The target is a DUF2190 family protein from Candidatus Hydrogenedentes.

Target sequence: MSQMSPAYTLTQRASGPVAAERFVTPSGEVCGEGAHPLGVAASAAAPGALFPVTVHGTAVVVSGAAVDANVAVSSDGEGRAVTATDGAVAGLSRQAATEAGQRIEVLLILGASAPEPDPEPEPDPEPDPDPDPDPDPDPDPDPEP

Starting minibinder sequence: SMSYEEITDLIMYMEDRVRELAAQGKSEEEIFDIVYDEAIEKFNAEGNKERVKLLAEALIAQL

All structures and outcomes here were computed with a structural model, so the effects are plausible predictions that no measurement has confirmed.

The first design put lysine in place of the binder's Asn48, a loop residue lying against target Gly111, and tryptophan in place of Leu59, which rested on target Leu10 from the third helix. It was predicted to bind worse than its parent, the starting sequence, and was dropped. No reliable binding arrangement emerged, so the contacts could not explain the loss.

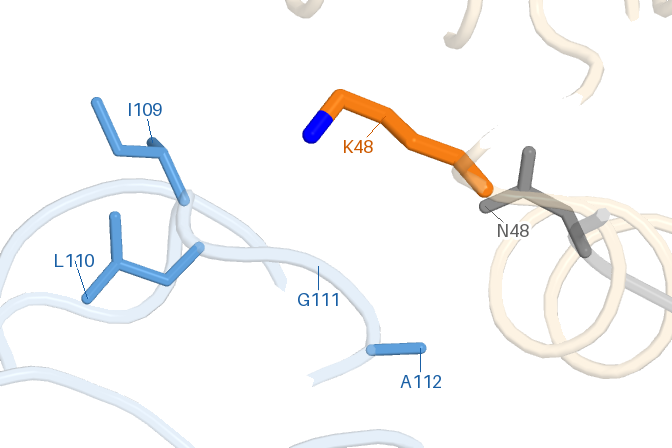
Lysine in place of Asn48 near target Leu110 and Gly111, with the old side chain gray, the new one orange and the target's residues blue. The close-ups each come from a single predicted structure, whose polar contacts are dashed; only those that persist from model to model count as bonds in the text.

The next design had leucine in place of binder Asn48 and isoleucine in place of Glu50, which sat against target His36. It scored far above the parent and took over that role. Leu48 only grazed target Leu110, while Ile50 kept the contact with His36. Nonpolar side chains probably cost less to shield from water here than an amide and a carboxylate, though the gain belonged to the pair.

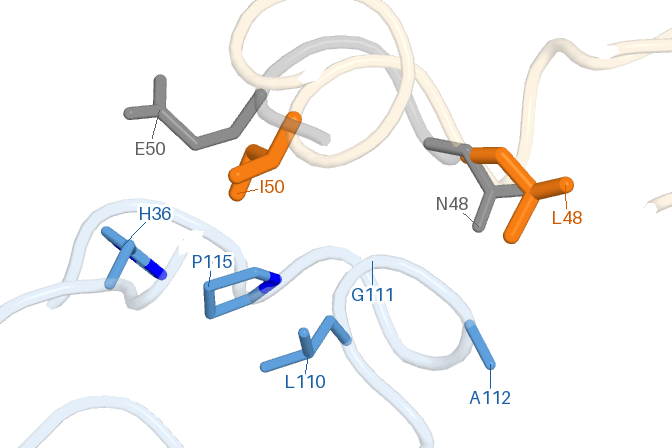
Leucine in place of Asn48 and isoleucine in place of Glu50, with target His36, Leu110 and Gly111.

Aspartate then went in place of the binder's Leu48, at the edge of target Leu110, and glutamate in place of Leu59, on target Leu10. Predicted binding was far worse, and the parent stayed. Neither acid held a steady contact, and the binder's first helix lost its hydrogen bonds to target Tyr8 and His56. A leucine surface offers a charge nothing in return for the water it displaces, which may explain the retreat.

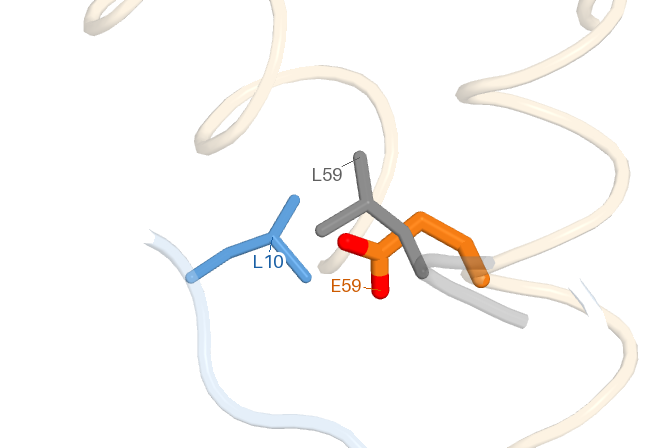
Glutamate in place of Leu59, beside target Leu10.

Another design carried alanine in place of binder Gly47, which brushed target Gly111, and isoleucine in place of Ala58, which nestled against target Pro26 and Leu38. It fell far below the parent and was set aside. The model could not place it with confidence. Crowding at position 58 or lost flexibility in the loop were both possible causes.

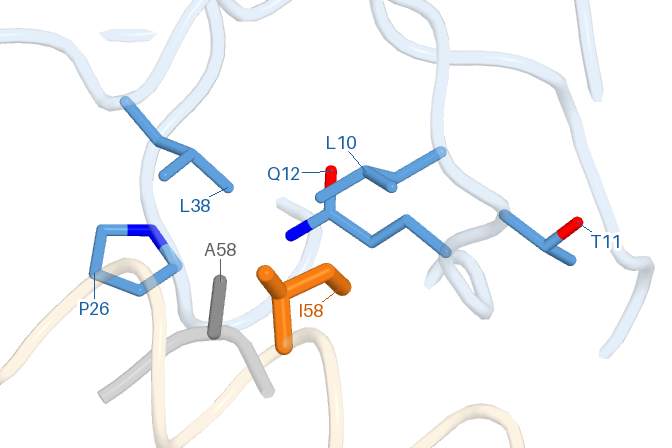
Isoleucine in place of Ala58, with target Leu10, Pro26 and Leu38.

Valine in place of the binder's Ile11, a first-helix residue lying on target Tyr8, was combined with leucine in place of Gln62, which touched target Gln12. This design was predicted to bind far worse and was discarded. Its position on the target was uncertain, leaving no contacts to interpret.

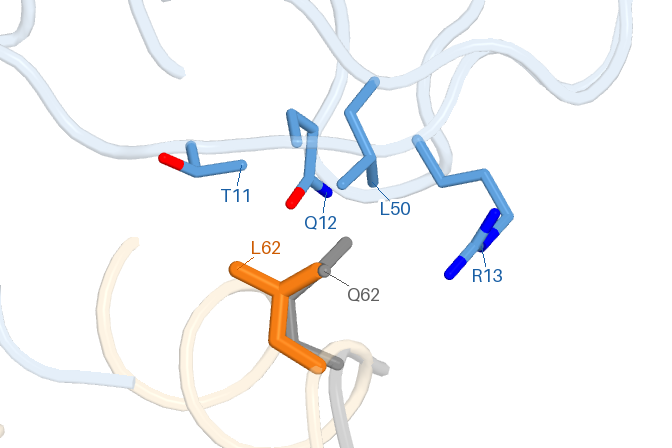
Leucine in place of Gln62, near target Thr11 and Gln12.

Valine in place of binder Ile11 was then tested alone, over the same target Tyr8. The design scored far below the parent, which was retained. Val11 still touched Tyr8, but with one carbon fewer it probably filled the space less well. This substitution could therefore have accounted for the preceding loss by itself.

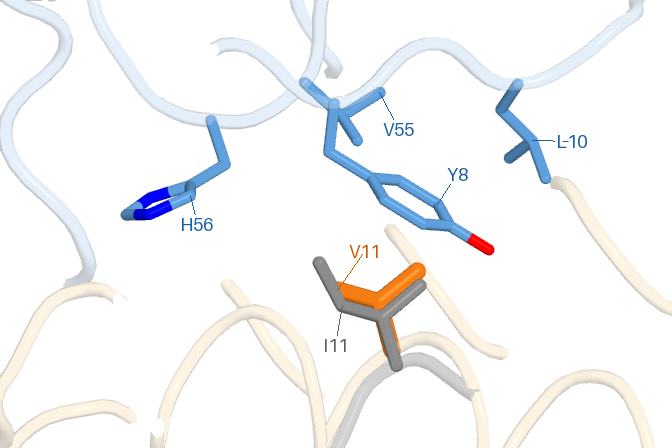
Valine in place of Ile11, among target Tyr8, Leu10, Val55 and His56.

The following design put lysine in place of both Tyr4 and Leu59 of the binder. Tyr4 had lain against target Ser5, Pro6 and His56, with a backbone hydrogen bond to His56, and Leu59 had covered target Leu10. The prediction was for far worse binding, so neither substitution was kept. Lys4 only skimmed Pro6 and His56, Lys59 hardly reached Leu10, and binder Glu15 lost its hydrogen bond to target Tyr8. Flexible, charged chains seemed poor replacements for a broad ring and a compact hydrocarbon.

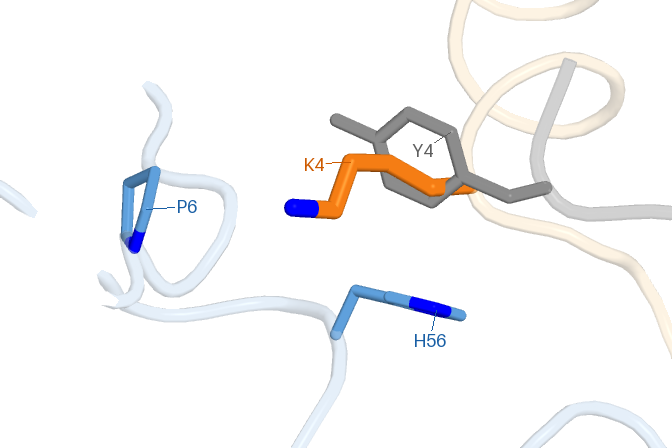
Lysine in place of Tyr4 near target Pro6 and His56, with the old binder laid onto the new pose.

Methionine in place of binder Glu15, which hydrogen-bonded to target Tyr8 and touched Leu10, was paired with tryptophan in place of Leu59, also on Leu10. The pair left the design far below the parent and went no further. Trp59 still met Leu10, but Met15 made no lasting contact, and binder Tyr4 lost its backbone bond to target His56. Methionine cannot match a carboxylate as a partner for a tyrosine hydroxyl, and the bulky tryptophan may also have disturbed the fit.

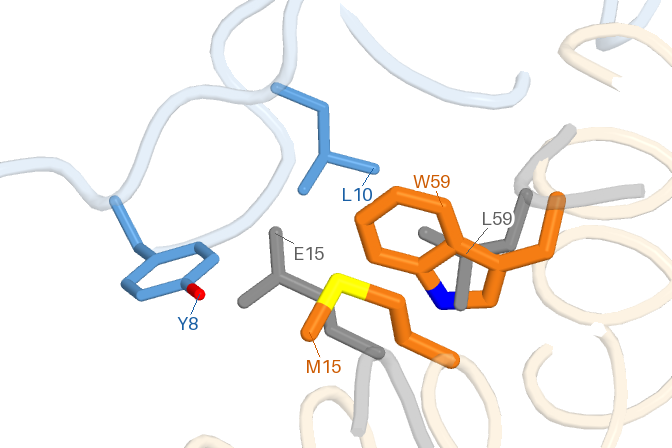
Methionine in place of Glu15 and tryptophan in place of Leu59, with target Tyr8 and Leu10.

Next came valine in place of the binder's Ile50, on target His36, and phenylalanine in place of Leu54, on target Pro26 and His36. Predicted binding was essentially unchanged, and the parent was kept. Val50 still touched His36, and Phe54 extended its reach to target Pro37 and Leu38. Binder Thr8 gained a hydrogen bond to target His56, but binder Glu57 and Ala58 came away from Pro26, so gains and losses may have cancelled.

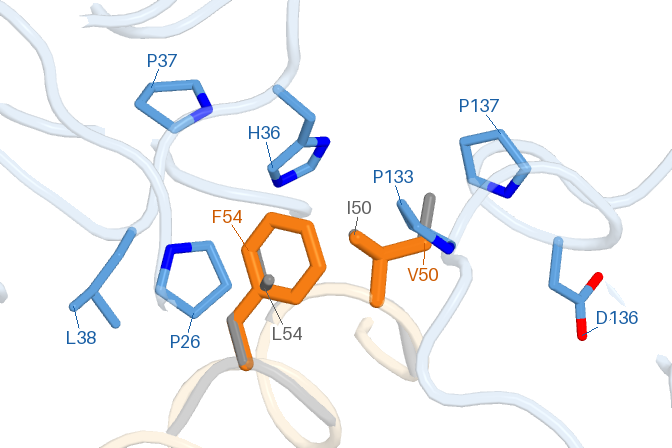
Phenylalanine in place of Leu54 and valine in place of Ile50 near target Pro26, His36, Pro37 and Leu38, with the old binder laid onto the new pose.

A related design had tyrosine in place of binder Leu54, again over target Pro26 and His36, and methionine in place of Leu59, over target Leu10. It was predicted to bind better and became the parent. Tyr54 spanned target Pro26, His36, Pro37 and Leu38, Met59 stayed on Leu10, and binder Thr8 hydrogen-bonded to target His56. Aromatic rings sit well against prolines, and methionine is an adaptable nonpolar partner for leucine. Since phenylalanine had reached the same residues without a net gain, the tyrosine hydroxyl, the methionine or keeping Ile50 might have made the difference.

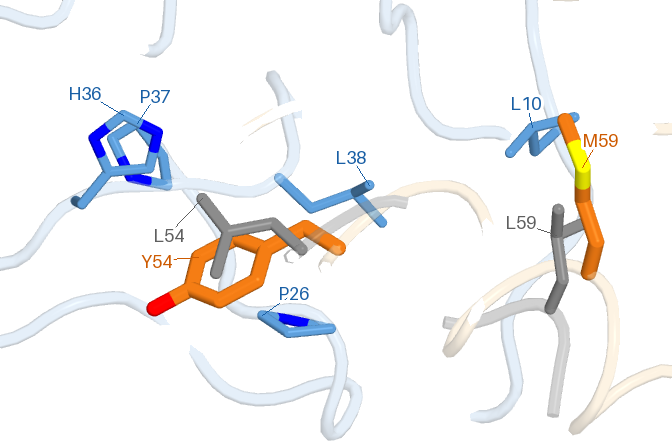
Tyrosine in place of Leu54 and methionine in place of Leu59, with target Leu10, Pro26, His36, Pro37 and Leu38.

Tyrosine was then put in place of the binder's Ile11, which lay against target Tyr8 and His56, and asparagine in place of Ala58, against target Leu38. Scoring far below the parent, this design was abandoned. It yielded no dependable complex. Both side chains had grown and become more polar, so crowding was a plausible but unconfirmed cause.

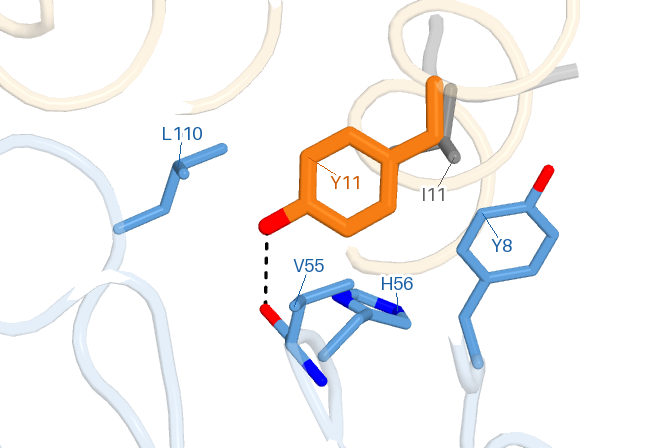
Tyrosine in place of Ile11, with target Tyr8, Val55, His56 and Leu110.

One design placed tyrosine at two sites on the binder's first helix, in place of Ile7, which touched target His56, and of Glu15, the hydrogen-bonding partner of target Tyr8. It was predicted to bind far worse, and the parent stood. The binder shifted, with Tyr7 reaching target His56 and Gly111 and Tyr15 finding no stable partner. Binder Ile11 left Tyr8, and binder Tyr4 and Arg51 lost hydrogen bonds to the target. The added rings may have been too large for the original seating.

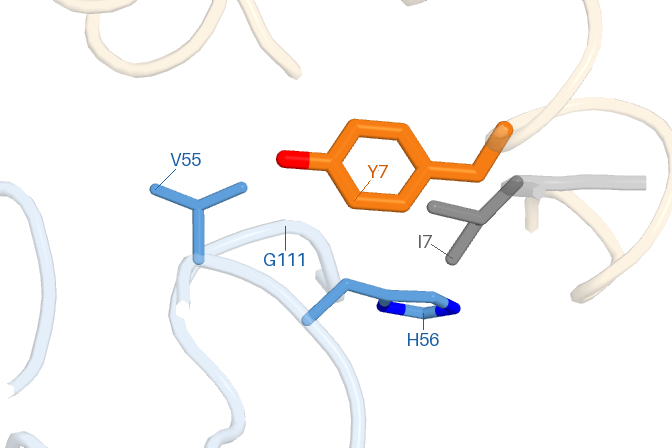
Tyrosine in place of Ile7, near target Val55, His56 and Gly111.

Valine in place of binder Glu57, which leaned on target Pro26, was the sole substitution in the next design. It scored above the parent and was carried forward. Val57 touched the same proline, which suggested that a small hydrocarbon suited that nonpolar ring better than a charged side chain did.

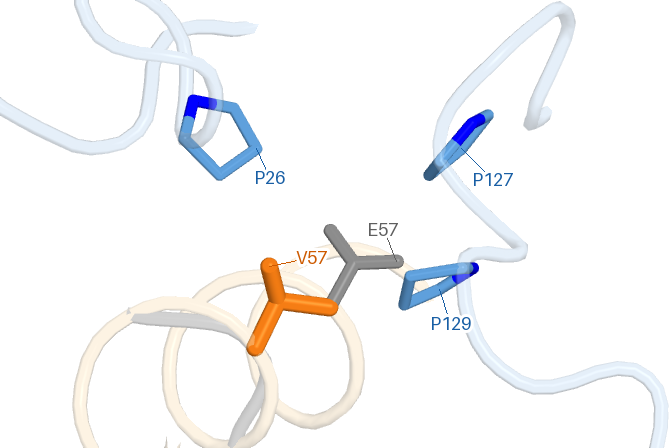
Valine in place of Glu57 beside target Pro26, with the old binder laid onto the new pose.

On the binder's second helix, methionine went in place of Glu28, which had no regular contact with the target. Predicted binding was worse, and the glutamate was retained. Met28 did not engage the target either, so the contacts offered no explanation.

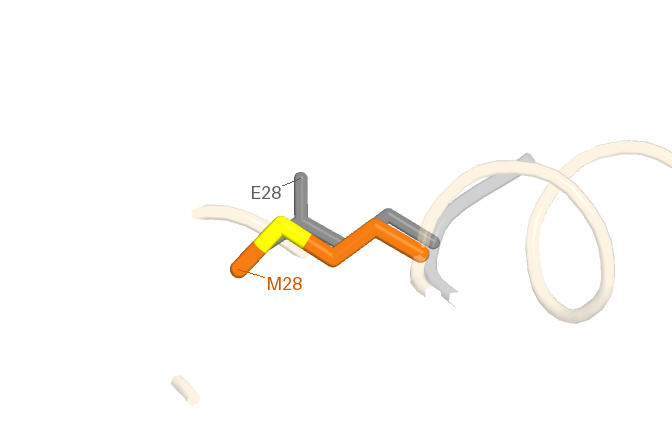
Methionine in place of Glu28, with no target residue close enough to be drawn.

Phenylalanine in place of the binder's Leu48, then against target Leu110 and Gly111, came with valine in place of Ala58, which touched target Leu38 and made a backbone hydrogen bond to Gln12. The design landed far below the parent and was not pursued. Phe48 kept only Gly111, while Val58 touched target Leu10, Pro26 and Leu38 but lost the hydrogen bond. Every design that enlarged position 58 had fared much worse, hinting at a tight space, although each also carried another substitution.

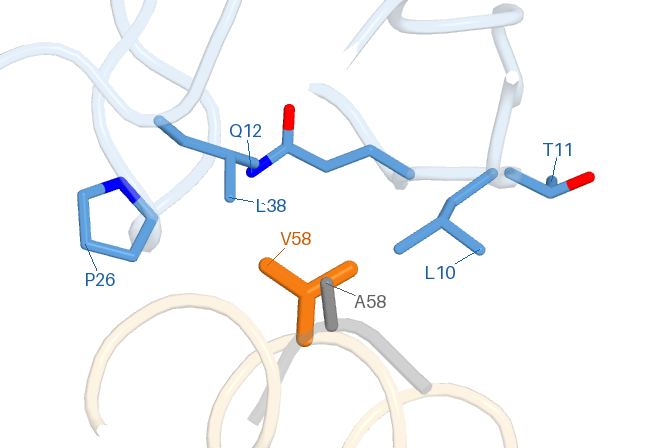
Valine in place of Ala58, among target Leu10, Gln12, Pro26 and Leu38.

A further design had glutamine in place of binder Asp33, which made no steady target contact, and aspartate in place of Arg51, which lay on target Leu110 and hydrogen-bonded to the backbone of Ile109. It was predicted to bind better and replaced the parent. The binder settled into a different position, where Asp51 still touched Leu110 and hydrogen-bonded to target His36 and the backbone of Gly111. Gln33 stayed clear of the target. A short carboxylate bridging these groups was the likelier source of the gain, though it was not tested alone.

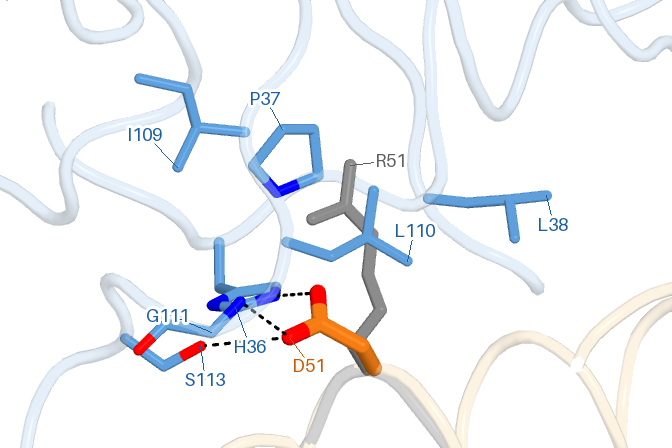
Aspartate in place of Arg51, with target His36, Ile109, Leu110 and Gly111.

Asparagine in place of binder Asp37, away from the interface, was joined by leucine in place of Tyr54, which covered target Pro26, His36, Pro37 and Leu38. This design scored below the parent and was dropped. Asn37 remained out of contact, Leu54 no longer reached Pro37, and binder Gln62 lost its hydrogen bond to the backbone of target Thr11. The smaller side chain probably covered the proline-rich patch less fully.

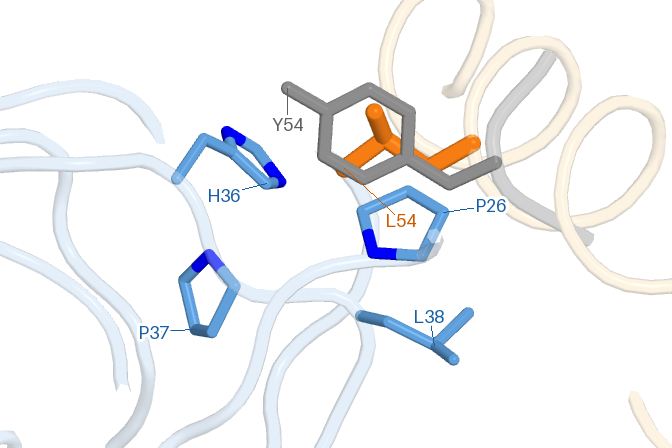
Leucine in place of Tyr54, with target Pro26, His36, Pro37 and Leu38.

Leucine was tried in place of the binder's Ile11, against target Tyr8 and His56. The design scored about level with the parent, so isoleucine stayed. Leu11 held both contacts, added target Val55 and made a backbone hydrogen bond to Tyr8. Taken with the valine result, this suggested that side-chain volume mattered more here than the branching pattern.

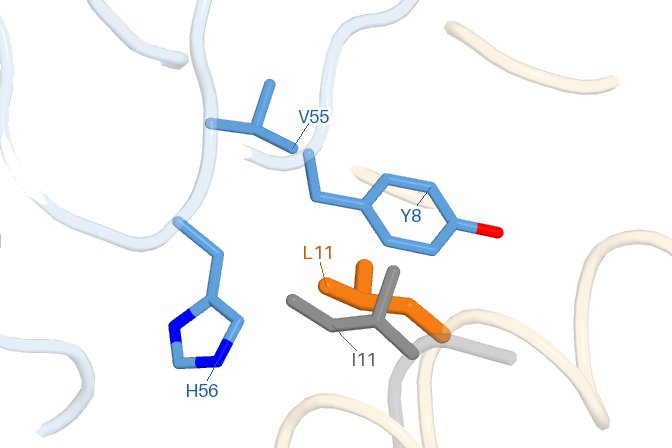
Leucine in place of Ile11, with target Tyr8, Val55 and His56.

Arginine in place of binder Asp51, which linked target His36 and Gly111, was combined with histidine in place of Tyr54, on target Pro26, His36, Pro37 and Leu38. Far worse binding was predicted, and the parent was kept. The binder moved, and Arg51 hydrogen-bonded instead to target His56 and the backbones of Val55 and Leu110. His54 missed Pro37, while binder Ile7 and Leu48 both lost target Leu110. The new hydrogen bonds apparently did not repay the lost nonpolar contact.

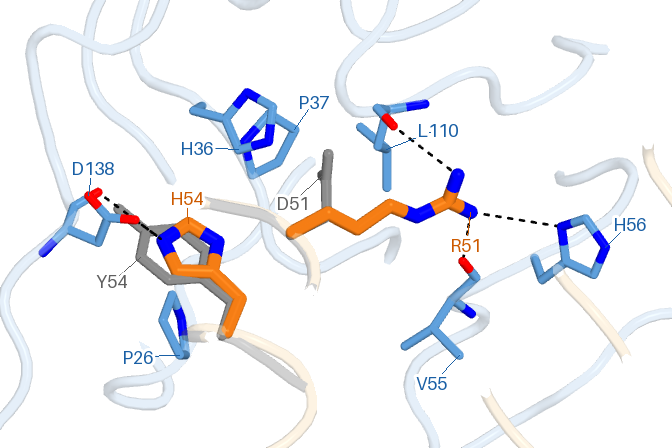
Histidine in place of Tyr54 and arginine in place of Asp51 near target Pro26, His36, Val55, His56 and Leu110, with the old binder laid onto the new pose.

The best design overall carried Gln33, Leu48, Ile50, Asp51, Tyr54, Val57 and Met59. It was predicted to bind far better than the starting sequence, with a confidently modelled interface.

Final sequence: SMSYEEITDLIMYMEDRVRELAAQGKSEEEIFQIVYDEAIEKFNAEGLKIDVKYLAVAMIAQL

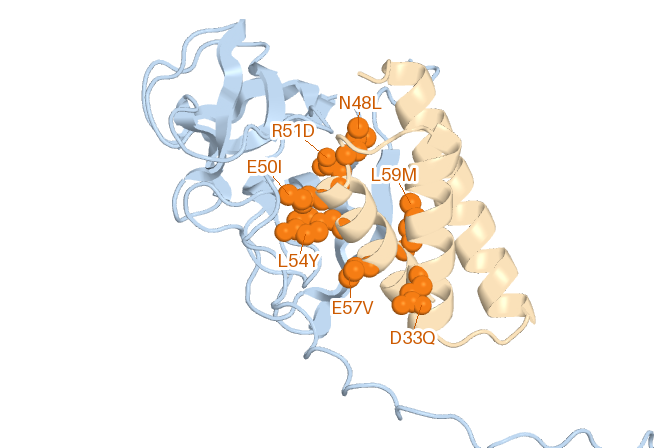
The whole final complex, with the target pale blue, the binder pale orange and the side chains that differ from the start as orange spheres.

For this target, the predictions favored a largely nonpolar face built from the binder's first and third helices and secured by a few hydrogen bonds. On the first helix, that meant Tyr4 at target Pro6 and His56, Ile7 at His56 and Leu110, isoleucine or leucine at position 11 against Tyr8, and Thr8 and Glu15 bonding to target His56 and Tyr8 respectively. In the loop and third helix, the favored binder residues were Leu48 at target Leu110, Ile50 at His36, Asp51 between His36 and Gly111, Tyr54 across Pro26, His36, Pro37 and Leu38, Val57 on Pro26, a small Ala58 beside Leu38, and Met59 on Leu10. Binder Leu55 on target Val55 and Gln62 at the backbone of Thr11 rounded out the interface.

The clearest thing to avoid was shrinking binder position 11 to valine. The predictions also went against charges at positions 48 and 59, tryptophan at 59, anything larger than alanine at 58, and replacing Tyr4 or Glu15, though these lessons came from paired substitutions and were less certain.